# Lab notebook: a nanobody against an Actinomycetes YCII-related domain protein

The target was a YCII-related domain protein from Actinomycetes, and the sequence used may be one domain of a longer protein. The binder was a nanobody, a single antibody domain that reaches its target mainly through three loops, CDR1, CDR2 and CDR3. Every structure and every verdict on binding below was computed; nothing was measured at the bench.

Target sequence: MSSYLLSVYNPAGSHEREFGPYPNAADMEAAFARTAEFNEFLQNSGTLVFAAGLSAPTLGVTVAPDGALIDGPAFHAESYLGGFWIIRAADFDVATRIAAQAAVACGGKVEVRQMESPED

Starting nanobody sequence: QVQLVESGGGLVQAGGSLRLSCGASGTNFRLYNLGWYRQASGKQRELVASILVSGRTDYADSVKGRFTISRDNAKNTVYLQMNSLKPEDTAVYYCKAWKYSLFLYALYWGQGTQVTVSS

Folding the sequences together gives this model.
């Protein structure tokens, strides 16, 4: 069993639009309903380690090694991390199949990366 | 238990000025996009001005150059400075706060404050 990070990236400005990355209220509400159901499935199957949505990138702070504080994200990008799941899966193929369900639920692309451990 | 409360509405002659305020309790405005909307009798609610978490502002064409939105996060308050008021600005003005994240959407409206511009 390994841990995998499933990441959702939102286009820049998504946190400022009325319905986030969704075109309308109905699509947003449907995505939240599907995502809640998916999260419940992960929790009931013992697959979910942790999940969170993140605040707007402009509300963050970047800290340099000298302790300097820079308002906002570390660099300018077209998309920013909007949230994630950490899951347990037997292998990358299983993690990818779970991520396919996450992508359908949230209505967007989901990036899958294995979380490294000393035993890998 | 989040409440948004507008104030500063009233009756004013055309060409006059008003400053609307919207204060929040039970939440922190710093985290939210903020807007002022208005609804004239018999009409749909429309955006007047917004100030986003990035600091970007947007205005309806009908109010550009006359109205200014601003926020004071330390006072948990958003303002609408309305200058050169016209009878067509007569409406109930509503404060809105919203935020989105992957697993959370929050949206709050105030109760509204009446603005009446007489000719």
């Amino acid at each position: 069993m390994s841990s995998y990070l499933l990441s959702v990236y939102n286009p820049a400005g998504s946190h400022e639009r009325e319905f986030g990355p969704y075109p309308n209220a109905a699509d947003m509400e449907a995505a939240f309903a599907r995502t809640a159901e998916f999260n419940e499935f992960l929790q009931n199957s013992g697959t979910l380690v942790f999940a969170a949505g993140l605040s707007a990138p402009t509300l963050g702070v970047t800290v340099a090694p000298d302790g300097a504080l820079i308002d906002g994200p570390a660099f300018h990008a077209e998309s920013y991390l909007g949230g994630f799941w950490i899951i347990r899966a037997a292998d990358f193929d299983v993690a990818t199949r779970i991520a396919a369900q996450a992508a359908v639920a949230c209505g967007g692309k989901v990036e899958v990366r294995q979380m490294e451990s000393p035993e890998d | 238990q989040v409440q948004l409360v507008e104030s500063g509405g009233g009756l004013v002659q055309a060409g006059g000025s008003l400053r609307l305020s919207c204060g929040a309790s039970g939440t922190n405005f710093r985290l939210y996009n903020l807007g002022w909307y208005r609804q004239a009798s018999g009409k749909q609610r429309e955006l007047v001005a917004s100030i986003l978490v990035s600091g970007r502002t947007d205005y309806a064409d009908s109010v550009k150059g006359r109205f200014t939105i601003s926020r004071d996060n330390a006072k948990n308050t958003v303002y609408l400075q309305m200058n050169s008021l016209k009878p067509e600005d007569t409406a109930v003005y509503y404060c809105k706060a919203w935020k989105y994240s992957l697993f959370l959407y929050a949206l709050y409206w105030g109760q509204g404050t009446q603005v009446t511009v007489s000719s």

Residue numbers run sequentially along each chain, not by an antibody numbering scheme. The target's site drew on helices, strands and the loops between them. Its nonpolar and aromatic members included Phe32, Leu54, Leu59 and Trp85, while Glu16, Arg17 and Glu18 formed a charged stretch. Each round applied one or two swaps to the running best, which at first was the starting nanobody.

## Round 1: Asn33Arg and Val53Arg

Per the model, Asn33Arg with Val53Arg probably lowered affinity for the target, by a wide margin. The running best stayed as it was. In it, the binder's Asn33 (CDR1) hydrogen-bonded to the backbone of the target's His15 and lay against Glu16, while Val53 (CDR2) touched Glu16 and Leu59. The variant's placement was too uncertain to read new contacts. Arginine's charge could in principle suit Glu16, but two bulky side chains replacing compact ones may have been hard to accommodate. The swaps were not separated.

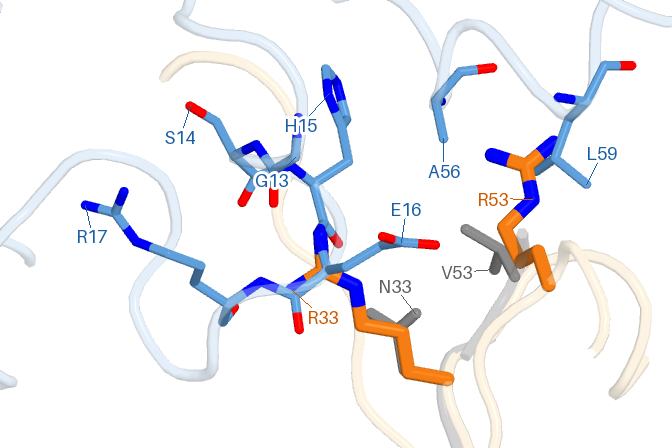
Close-up of Asn33Arg and Val53Arg near target residues His15, Glu16 and Leu59, with the old side chains gray, the new ones orange and the target's residues blue. Dashes in these pictures mark polar contacts in a single prediction; some don't hold up in repeat predictions, and the text doesn't count them.

## Round 2: Leu52Ile and Tyr100Gly

Leu52Ile with Tyr100Gly vs. the running best (predicted binding): a large advantage to the running best, which was kept. Leu52 (CDR2) rested on the target's Glu16. Tyr100 (CDR3) had a broader role, touching Gly20, Pro21, Tyr22 and Phe32. The model could not place the variant reliably. Glycine has no side chain with which to replace those aromatic contacts, a likely part of the loss, though Leu52Ile was changed at the same time.

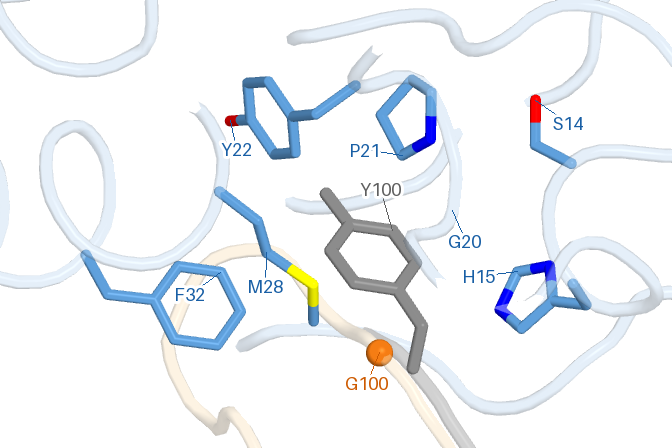
Close-up of Tyr100Gly near target residues Gly20, Pro21, Tyr22 and Phe32.

## Round 3: Leu31Ile and Ser54Gln

Record: substitution set Leu31Ile and Ser54Gln; standing against the running best: predicted to underperform it badly. Neither swap was carried forward. Leu31 (CDR1) had only a marginal contact with the target's Leu59. Ser54 (CDR2) was more engaged, hydrogen-bonding to Glu16 through both its backbone and its side chain. Glutamine is also polar but larger, so crowding beside Glu16 is one possible reason. With no dependable pose for the variant, the contacts could not settle it, nor show which swap mattered more.

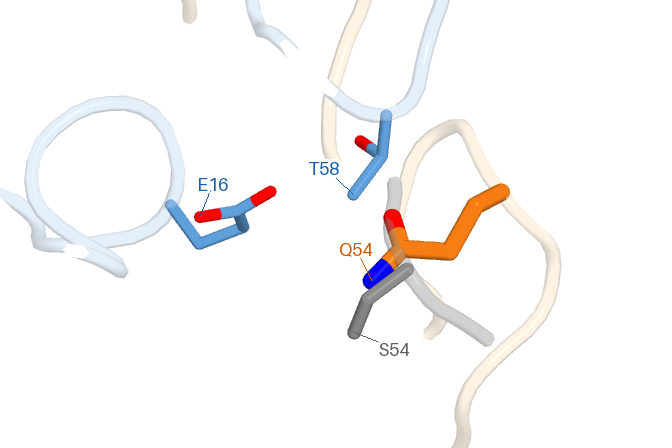
Close-up of Ser54Gln near target residues Glu16 and Thr58.

## Round 4: Leu34Met and Tyr100Trp

Per the model, Leu34Met with Tyr100Trp probably boosted affinity for the target, a plain improvement, and the pair became the running best. Position 34 (CDR1) had no steady contact with the target before or after. At position 100, tryptophan kept the contacts with Gly20, Pro21, Tyr22 and Phe32 and added Asn10, Ser14, His15 and Met28. Its larger aromatic surface probably helped, though Leu34Met was never tested apart. Elsewhere, the binder's Arg30 gained a hydrogen bond to the backbone of Leu59, and Val53's backbone gained one to Glu16. There were costs too: Ser101 lost Gly53, Leu102 lost Trp85, and Phe103 lost Thr35.

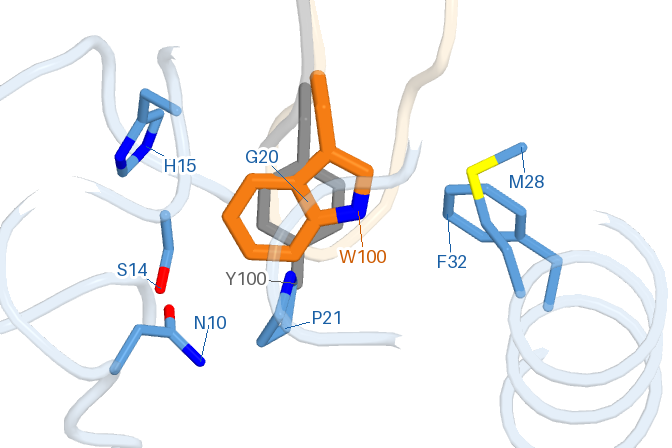
Close-up of Tyr100Trp near target residues Asn10, Ser14, His15, Pro21, Met28 and Phe32.

## Round 5: Phe103Trp and Tyr105Leu

Phe103Trp with Tyr105Leu vs. the running best (predicted binding): a large advantage to the running best, which did not change. Phe103 (CDR3) lay against the target's Ala51, Ala52, Gly53 and Trp85; Tyr105, in the same loop, met Met28 and Phe32. The variant had no trustworthy pose. Tryptophan is bulkier than phenylalanine, and leucine lacks tyrosine's aromatic ring and hydroxyl, so either change could have hurt. The round did not tell them apart.

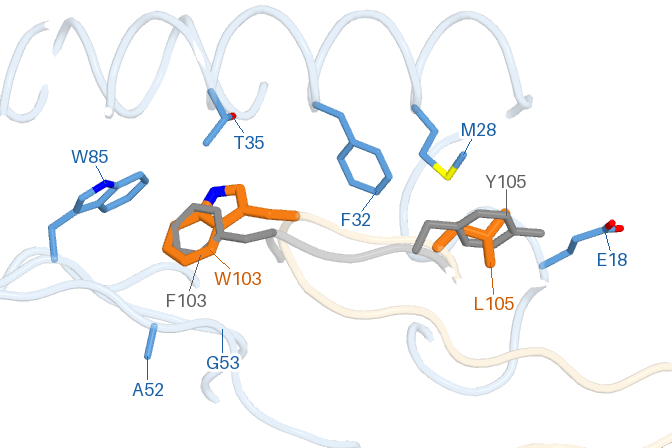
Close-up of Phe103Trp and Tyr105Leu near target residues Met28, Phe32, Ala52, Gly53 and Trp85.

## Round 6: Val53Phe

Record: substitution Val53Phe; standing against the running best: predicted to underperform it. The running best kept Val53. Phenylalanine held on to Glu16 and Leu59 and reached His15 and Ala56 as well, and the binder's Arg56 gained a salt bridge with Glu16. Yet the backbone hydrogen bonds from positions 53 and 54 to Glu16 disappeared, as did Arg30's bond to the backbone of Leu59 and Trp100's contact with Tyr22. The wider nonpolar contact apparently did not make up for the lost polar ones.

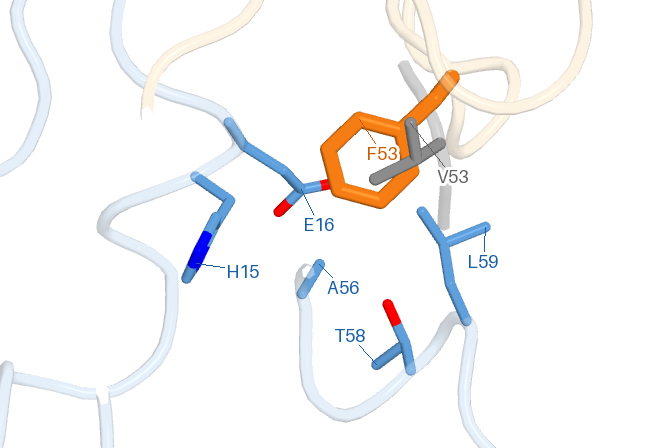
Close-up of Val53Phe near target residues His15, Glu16, Ala56 and Leu59.

## Round 7: Trp100Ile and Phe103Asn

Per the model, Trp100Ile with Phe103Asn probably lowered affinity for the target, and heavily. Neither was kept. Trp100 had spanned a stretch of the target from Asn10 to Phe32, and Phe103 had covered Ala51, Ala52, Gly53 and Trp85. Both swaps removed an aromatic ring, and asparagine also put a polar group beside mostly nonpolar neighbors. That probably weakened the interface, but the pose was unreliable and the two effects stayed entangled.

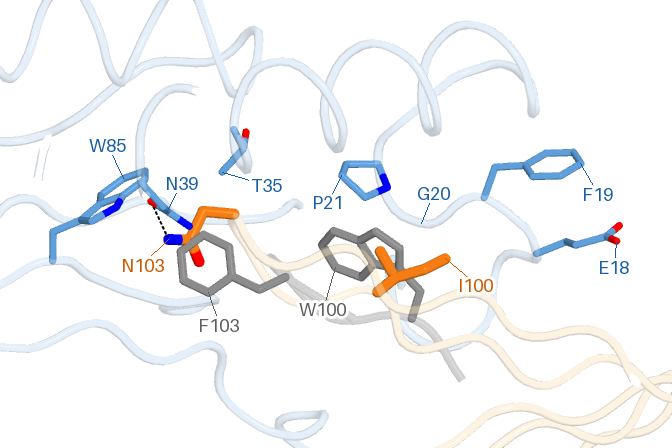
Close-up of Trp100Ile and Phe103Asn near target residues Phe19, Gly20, Pro21, Thr35 and Trp85.

## Round 8: Val53Lys and Phe103Tyr

Val53Lys with Phe103Tyr vs. the running best (predicted binding): a large advantage to the running best, again retained. Val53 had contacted Glu16 and Leu59 and hydrogen-bonded to Glu16 through its backbone. Lysine's positive charge might look suited to Glu16, but the model gave no reliable pose in which to see such a pairing. Tyrosine kept the ring at position 103 while adding a polar hydroxyl near Ala51, Ala52 and Trp85, a possible penalty. Which swap did the damage remained open.

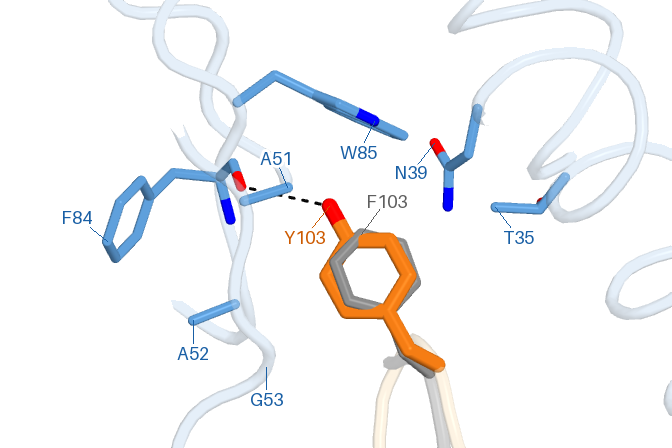
Close-up of Phe103Tyr near target residues Thr35, Ala51, Ala52, Gly53 and Trp85.

## Round 9: Leu52Ala and Leu104Thr

Record: substitution set Leu52Ala and Leu104Thr; standing against the running best: predicted to outperform it. Both swaps were carried forward. Alanine at 52 (CDR2) still touched the target's Glu16, and threonine at 104 (CDR3) kept only the slight contact with Phe32 that leucine had made. The binder's Tyr37, a framework residue, gained a hydrogen bond to Glu18, while Arg30 lost its bond to the backbone of Leu59 and Val53's backbone lost its bond to Glu16. A smaller nonpolar side chain beside charged Glu16 may have been an advantage, but the credit could not be divided between the swaps.

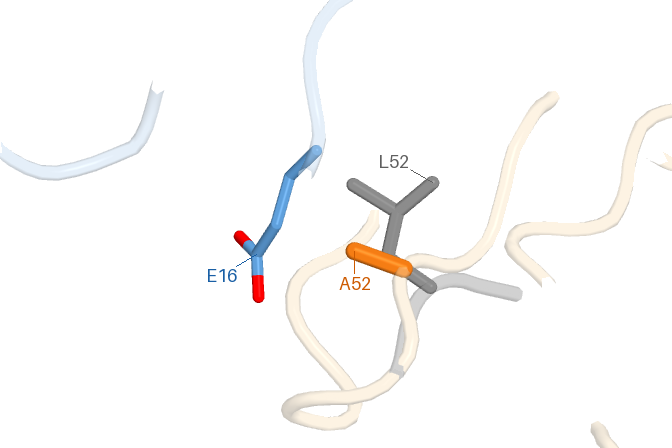
Close-up of Leu52Ala near target residue Glu16.

## Round 10: Val53Phe

Per the model, Val53Phe probably did not alter affinity for the target when made in the new background. The running best kept valine. As in round 6, phenylalanine touched His15, Glu16, Ala56 and Leu59, where valine met only Glu16 and Leu59. This time the binder's Ser54 lost its backbone hydrogen bond to Glu16 and its contact with Thr58. The added nonpolar contact and those losses may roughly have offset each other.

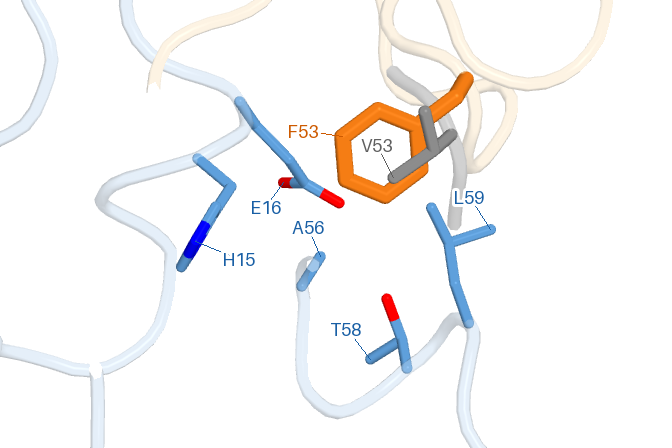
Close-up of Val53Phe near target residues His15, Glu16, Ala56, Thr58 and Leu59.

## Round 11: Leu31Glu

Leu31Glu vs. the running best (predicted binding): advantage to the variant, which became the running best. Leucine at 31 (CDR1) had only grazed the target's Leu59; glutamate made a firmer contact with it, while the binder's Val53 lost its own contact there. This was a lone swap, so the predicted gain belonged to it. The contacts did not explain it well, since Leu59 offers glutamate no opposite charge.

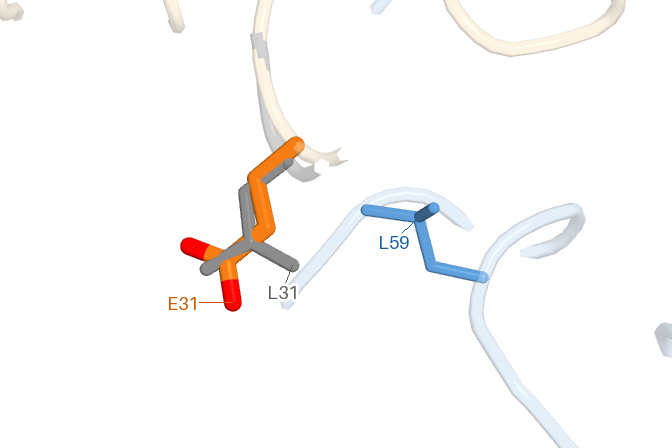
Close-up of Leu31Glu near target residue Leu59.

## Round 12: Ser101Pro

Record: substitution Ser101Pro; standing against the running best: predicted to underperform it by a wide margin. Ser101 was kept. It sat in CDR3 and made only faint contact with the target's His15, Phe32 and Leu54, so lost contacts of its own hardly account for the result. Proline restricts the backbone, and a disturbed CDR3 is a plausible cause, but the variant's uncertain pose could not confirm it.

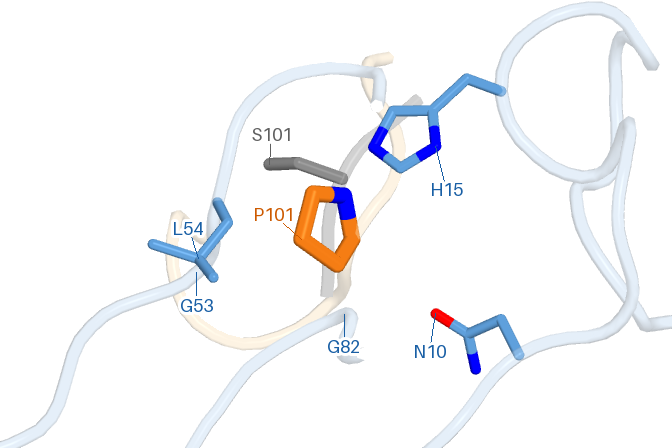
Close-up of Ser101Pro near target residues His15, Gly53 and Leu54.

## Round 13: Ser54Tyr and Trp100Ile

Per the model, Ser54Tyr with Trp100Ile probably lowered affinity for the target, by a large amount. The running best was unchanged. Ser54 hydrogen-bonded to Glu16 through backbone and side chain and touched Thr58; Trp100 made its broad contact around His15, Pro21, Met28 and Phe32. Isoleucine offers less surface than tryptophan and no ring, a likely contributor. Tyrosine's bulk at 54 may also have mattered, and without a clear pose the two could not be separated.

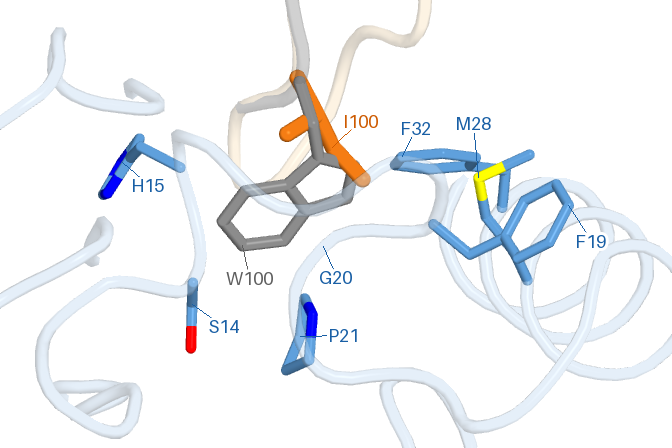
Close-up of Trp100Ile near target residues His15, Gly20, Pro21, Met28 and Phe32.

## Round 14: Ala52Leu

Ala52Leu vs. the running best (predicted binding): advantage to the running best, which kept alanine. This swap restored the starting residue at 52 in the improved background. Both side chains touched Glu16. With leucine, Val53's backbone regained a hydrogen bond to Glu16, but Tyr37 lost its bond to Glu18 and Trp98 its contact with Arg17. A larger nonpolar group probably gained little beside charged Glu16. The result favored alanine over leucine here, without settling what Leu104Thr had contributed in round 9.

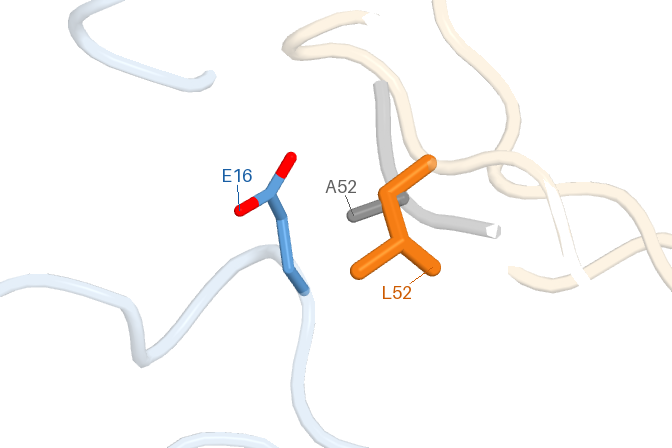
Close-up of Ala52Leu near target residue Glu16.

## Round 15: Ser54Leu

Record: substitution Ser54Leu; standing against the running best: predicted to underperform it. Serine stayed. Leucine kept the contact with the target's Thr58, but both hydrogen bonds to Glu16 were gone. Tyr37 gained contact with Glu18, and Val53 exchanged Glu16 for Leu59. Leucine's nonpolar side chain cannot replace serine's hydrogen bond, which probably explains at least part of the drop.

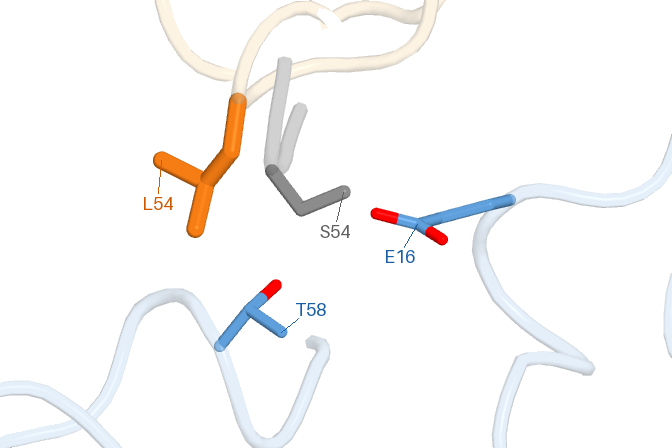
Close-up of Ser54Leu near target residues Glu16 and Thr58.

## Round 16: Phe103Ser

Per the model, Phe103Ser probably lowered affinity for the target, and severely. Phe103 was retained. It had covered Thr35, Ala51, Ala52, Gly53 and Trp85; serine was left with faint contact to Phe32 and Gly53. The binder's Tyr37 and Tyr105 also lost their hydrogen bonds to Glu18, the latter to its backbone. New contacts from Trp100 to Phe19 and from Leu102 to Gly82 did not compensate. Serine is probably too small and polar to do phenylalanine's work, and here no second swap clouded the reading.

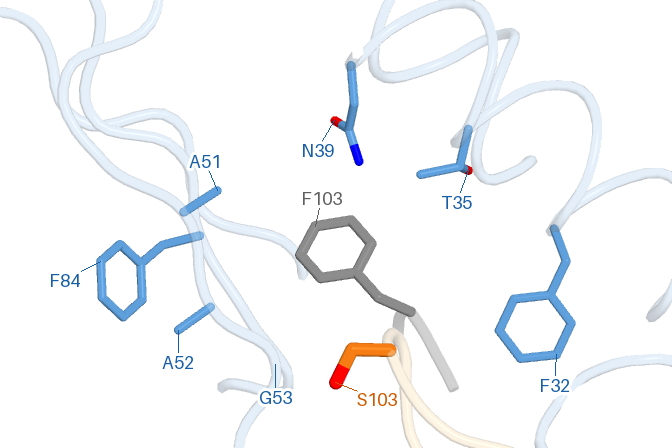
Close-up of Phe103Ser near target residues Phe32, Thr35, Ala51, Ala52 and Gly53.

## Round 17: Ala52Glu and Val53Ile

Ala52Glu with Val53Ile vs. the running best (predicted binding): advantage to the running best, so neither swap was adopted. Glutamate at 52 still touched the target's Glu16, and isoleucine at 53 touched Glu16 and regained Leu59. Trp98 gained a hydrogen bond to the backbone of Glu16. Ser54, however, lost both its hydrogen bonds to Glu16 and its contact with Thr58. Placing one negative charge beside another probably worked against binding, though the share due to Val53Ile was unknown.

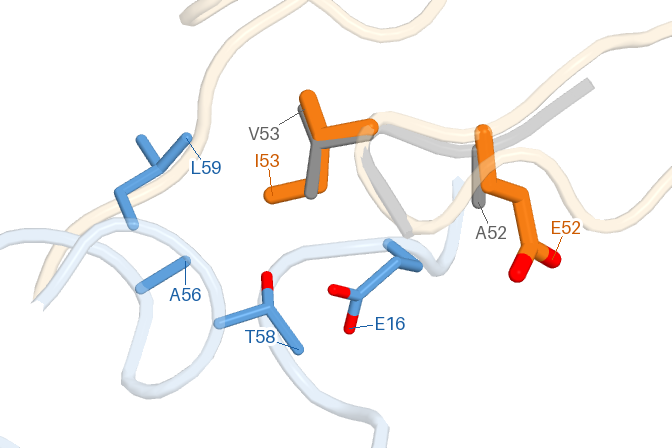
Close-up of Ala52Glu and Val53Ile near target residues Glu16, Ala56, Thr58 and Leu59.

## Round 18: Trp100Arg and Phe103Ile

Record: substitution set Trp100Arg and Phe103Ile; standing against the running best: predicted to underperform it by a wide margin. Neither replaced its aromatic predecessor. Trp100 had reached from Asn10 to Phe32, and Phe103 had covered Thr35, Ala51, Ala52, Gly53 and Trp85. Losing two aromatic rings at once, one of them to a charged side chain, probably cost much of that contact. No dependable pose emerged, and the swaps could not be judged singly.

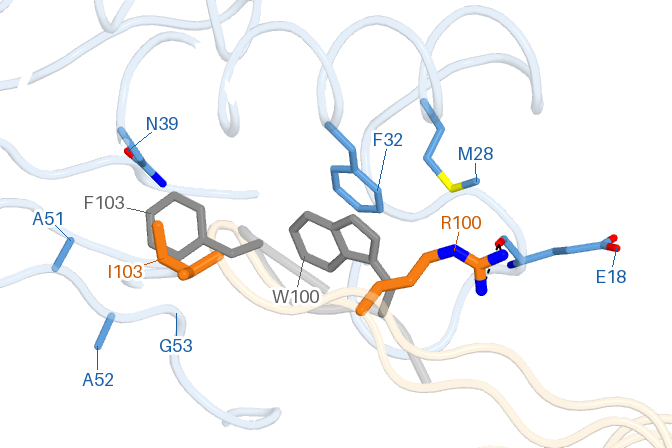
Close-up of Trp100Arg and Phe103Ile near target residues Met28, Phe32, Ala51, Ala52 and Gly53.

## The overall best

The best design was the one reached in round 11. It carried Leu31Glu, Leu34Met, Leu52Ala, Tyr100Trp and Leu104Thr, and was predicted to bind far better than the starting nanobody.

Final nanobody sequence: QVQLVESGGGLVQAGGSLRLSCGASGTNFREYNMGWYRQASGKQRELVASIAVSGRTDYADSVKGRFTISRDNAKNTVYLQMNSLKPEDTAVYYCKAWKWSLFTYALYWGQGTQVTVSS

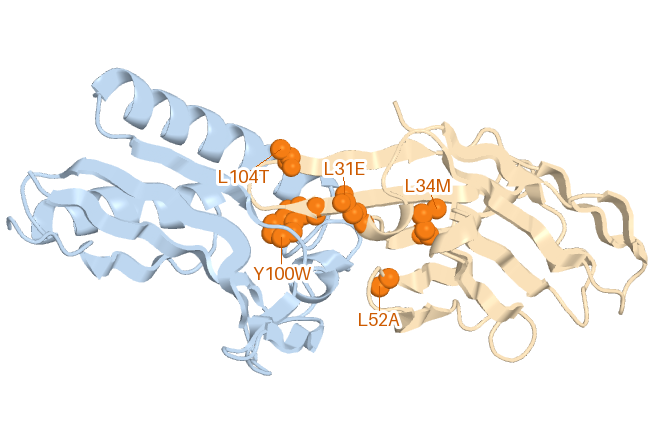
The whole final complex, with the target pale blue, the binder pale orange and the side chains that differ from the start shown as orange spheres.

## What this target wants from a binder

The predictions favored an aromatic CDR3. At position 100, tryptophan gave the broadest contact, reaching Ser14, His15, Pro21, Met28 and Phe32; glycine, isoleucine and arginine all appeared in much weaker variants, though always beside another swap. Position 103 favored phenylalanine against Thr35, Ala51, Ala52, Gly53 and Trp85. Serine alone was predicted to be very costly there, while tryptophan, tyrosine, asparagine and isoleucine failed only in pairs.

Around Glu16, the predictions favored small side chains and preserved hydrogen bonds. Alanine at 52 beat leucine directly, and glutamate did poorly there alongside Val53Ile. Serine at 54 beat leucine directly; glutamine and tyrosine fared badly in pairs. Valine at 53 was never improved upon: phenylalanine was worse in one background and about equal in another, and arginine, lysine and isoleucine were tried only with partners. Asn33, which bonded to the backbone of His15, was also best left alone on the evidence of one paired round.

Several unswapped residues completed the final interface. Lys96 and Arg56 formed salt bridges with Glu18 and Glu16, and Trp98 hydrogen-bonded to the backbone of Arg17. Tyr105 bonded to the backbone of Glu18 and met Met28 and Phe32; its one replacement, leucine, came with a second swap.

Two lessons rest on outcomes more than on contacts: glutamate was favored at 31, and proline was strongly disfavored at 101. The separate effects of Leu34Met and Leu104Thr remain unknown. For a new binder, the predictions favor broad aromatic contact from CDR3, compact CDR2 residues beside Glu16, and positive charge where it can pair with Glu16 or Glu18. They advise against trading away the aromatic residues at 100 and 103, or the serine at 54.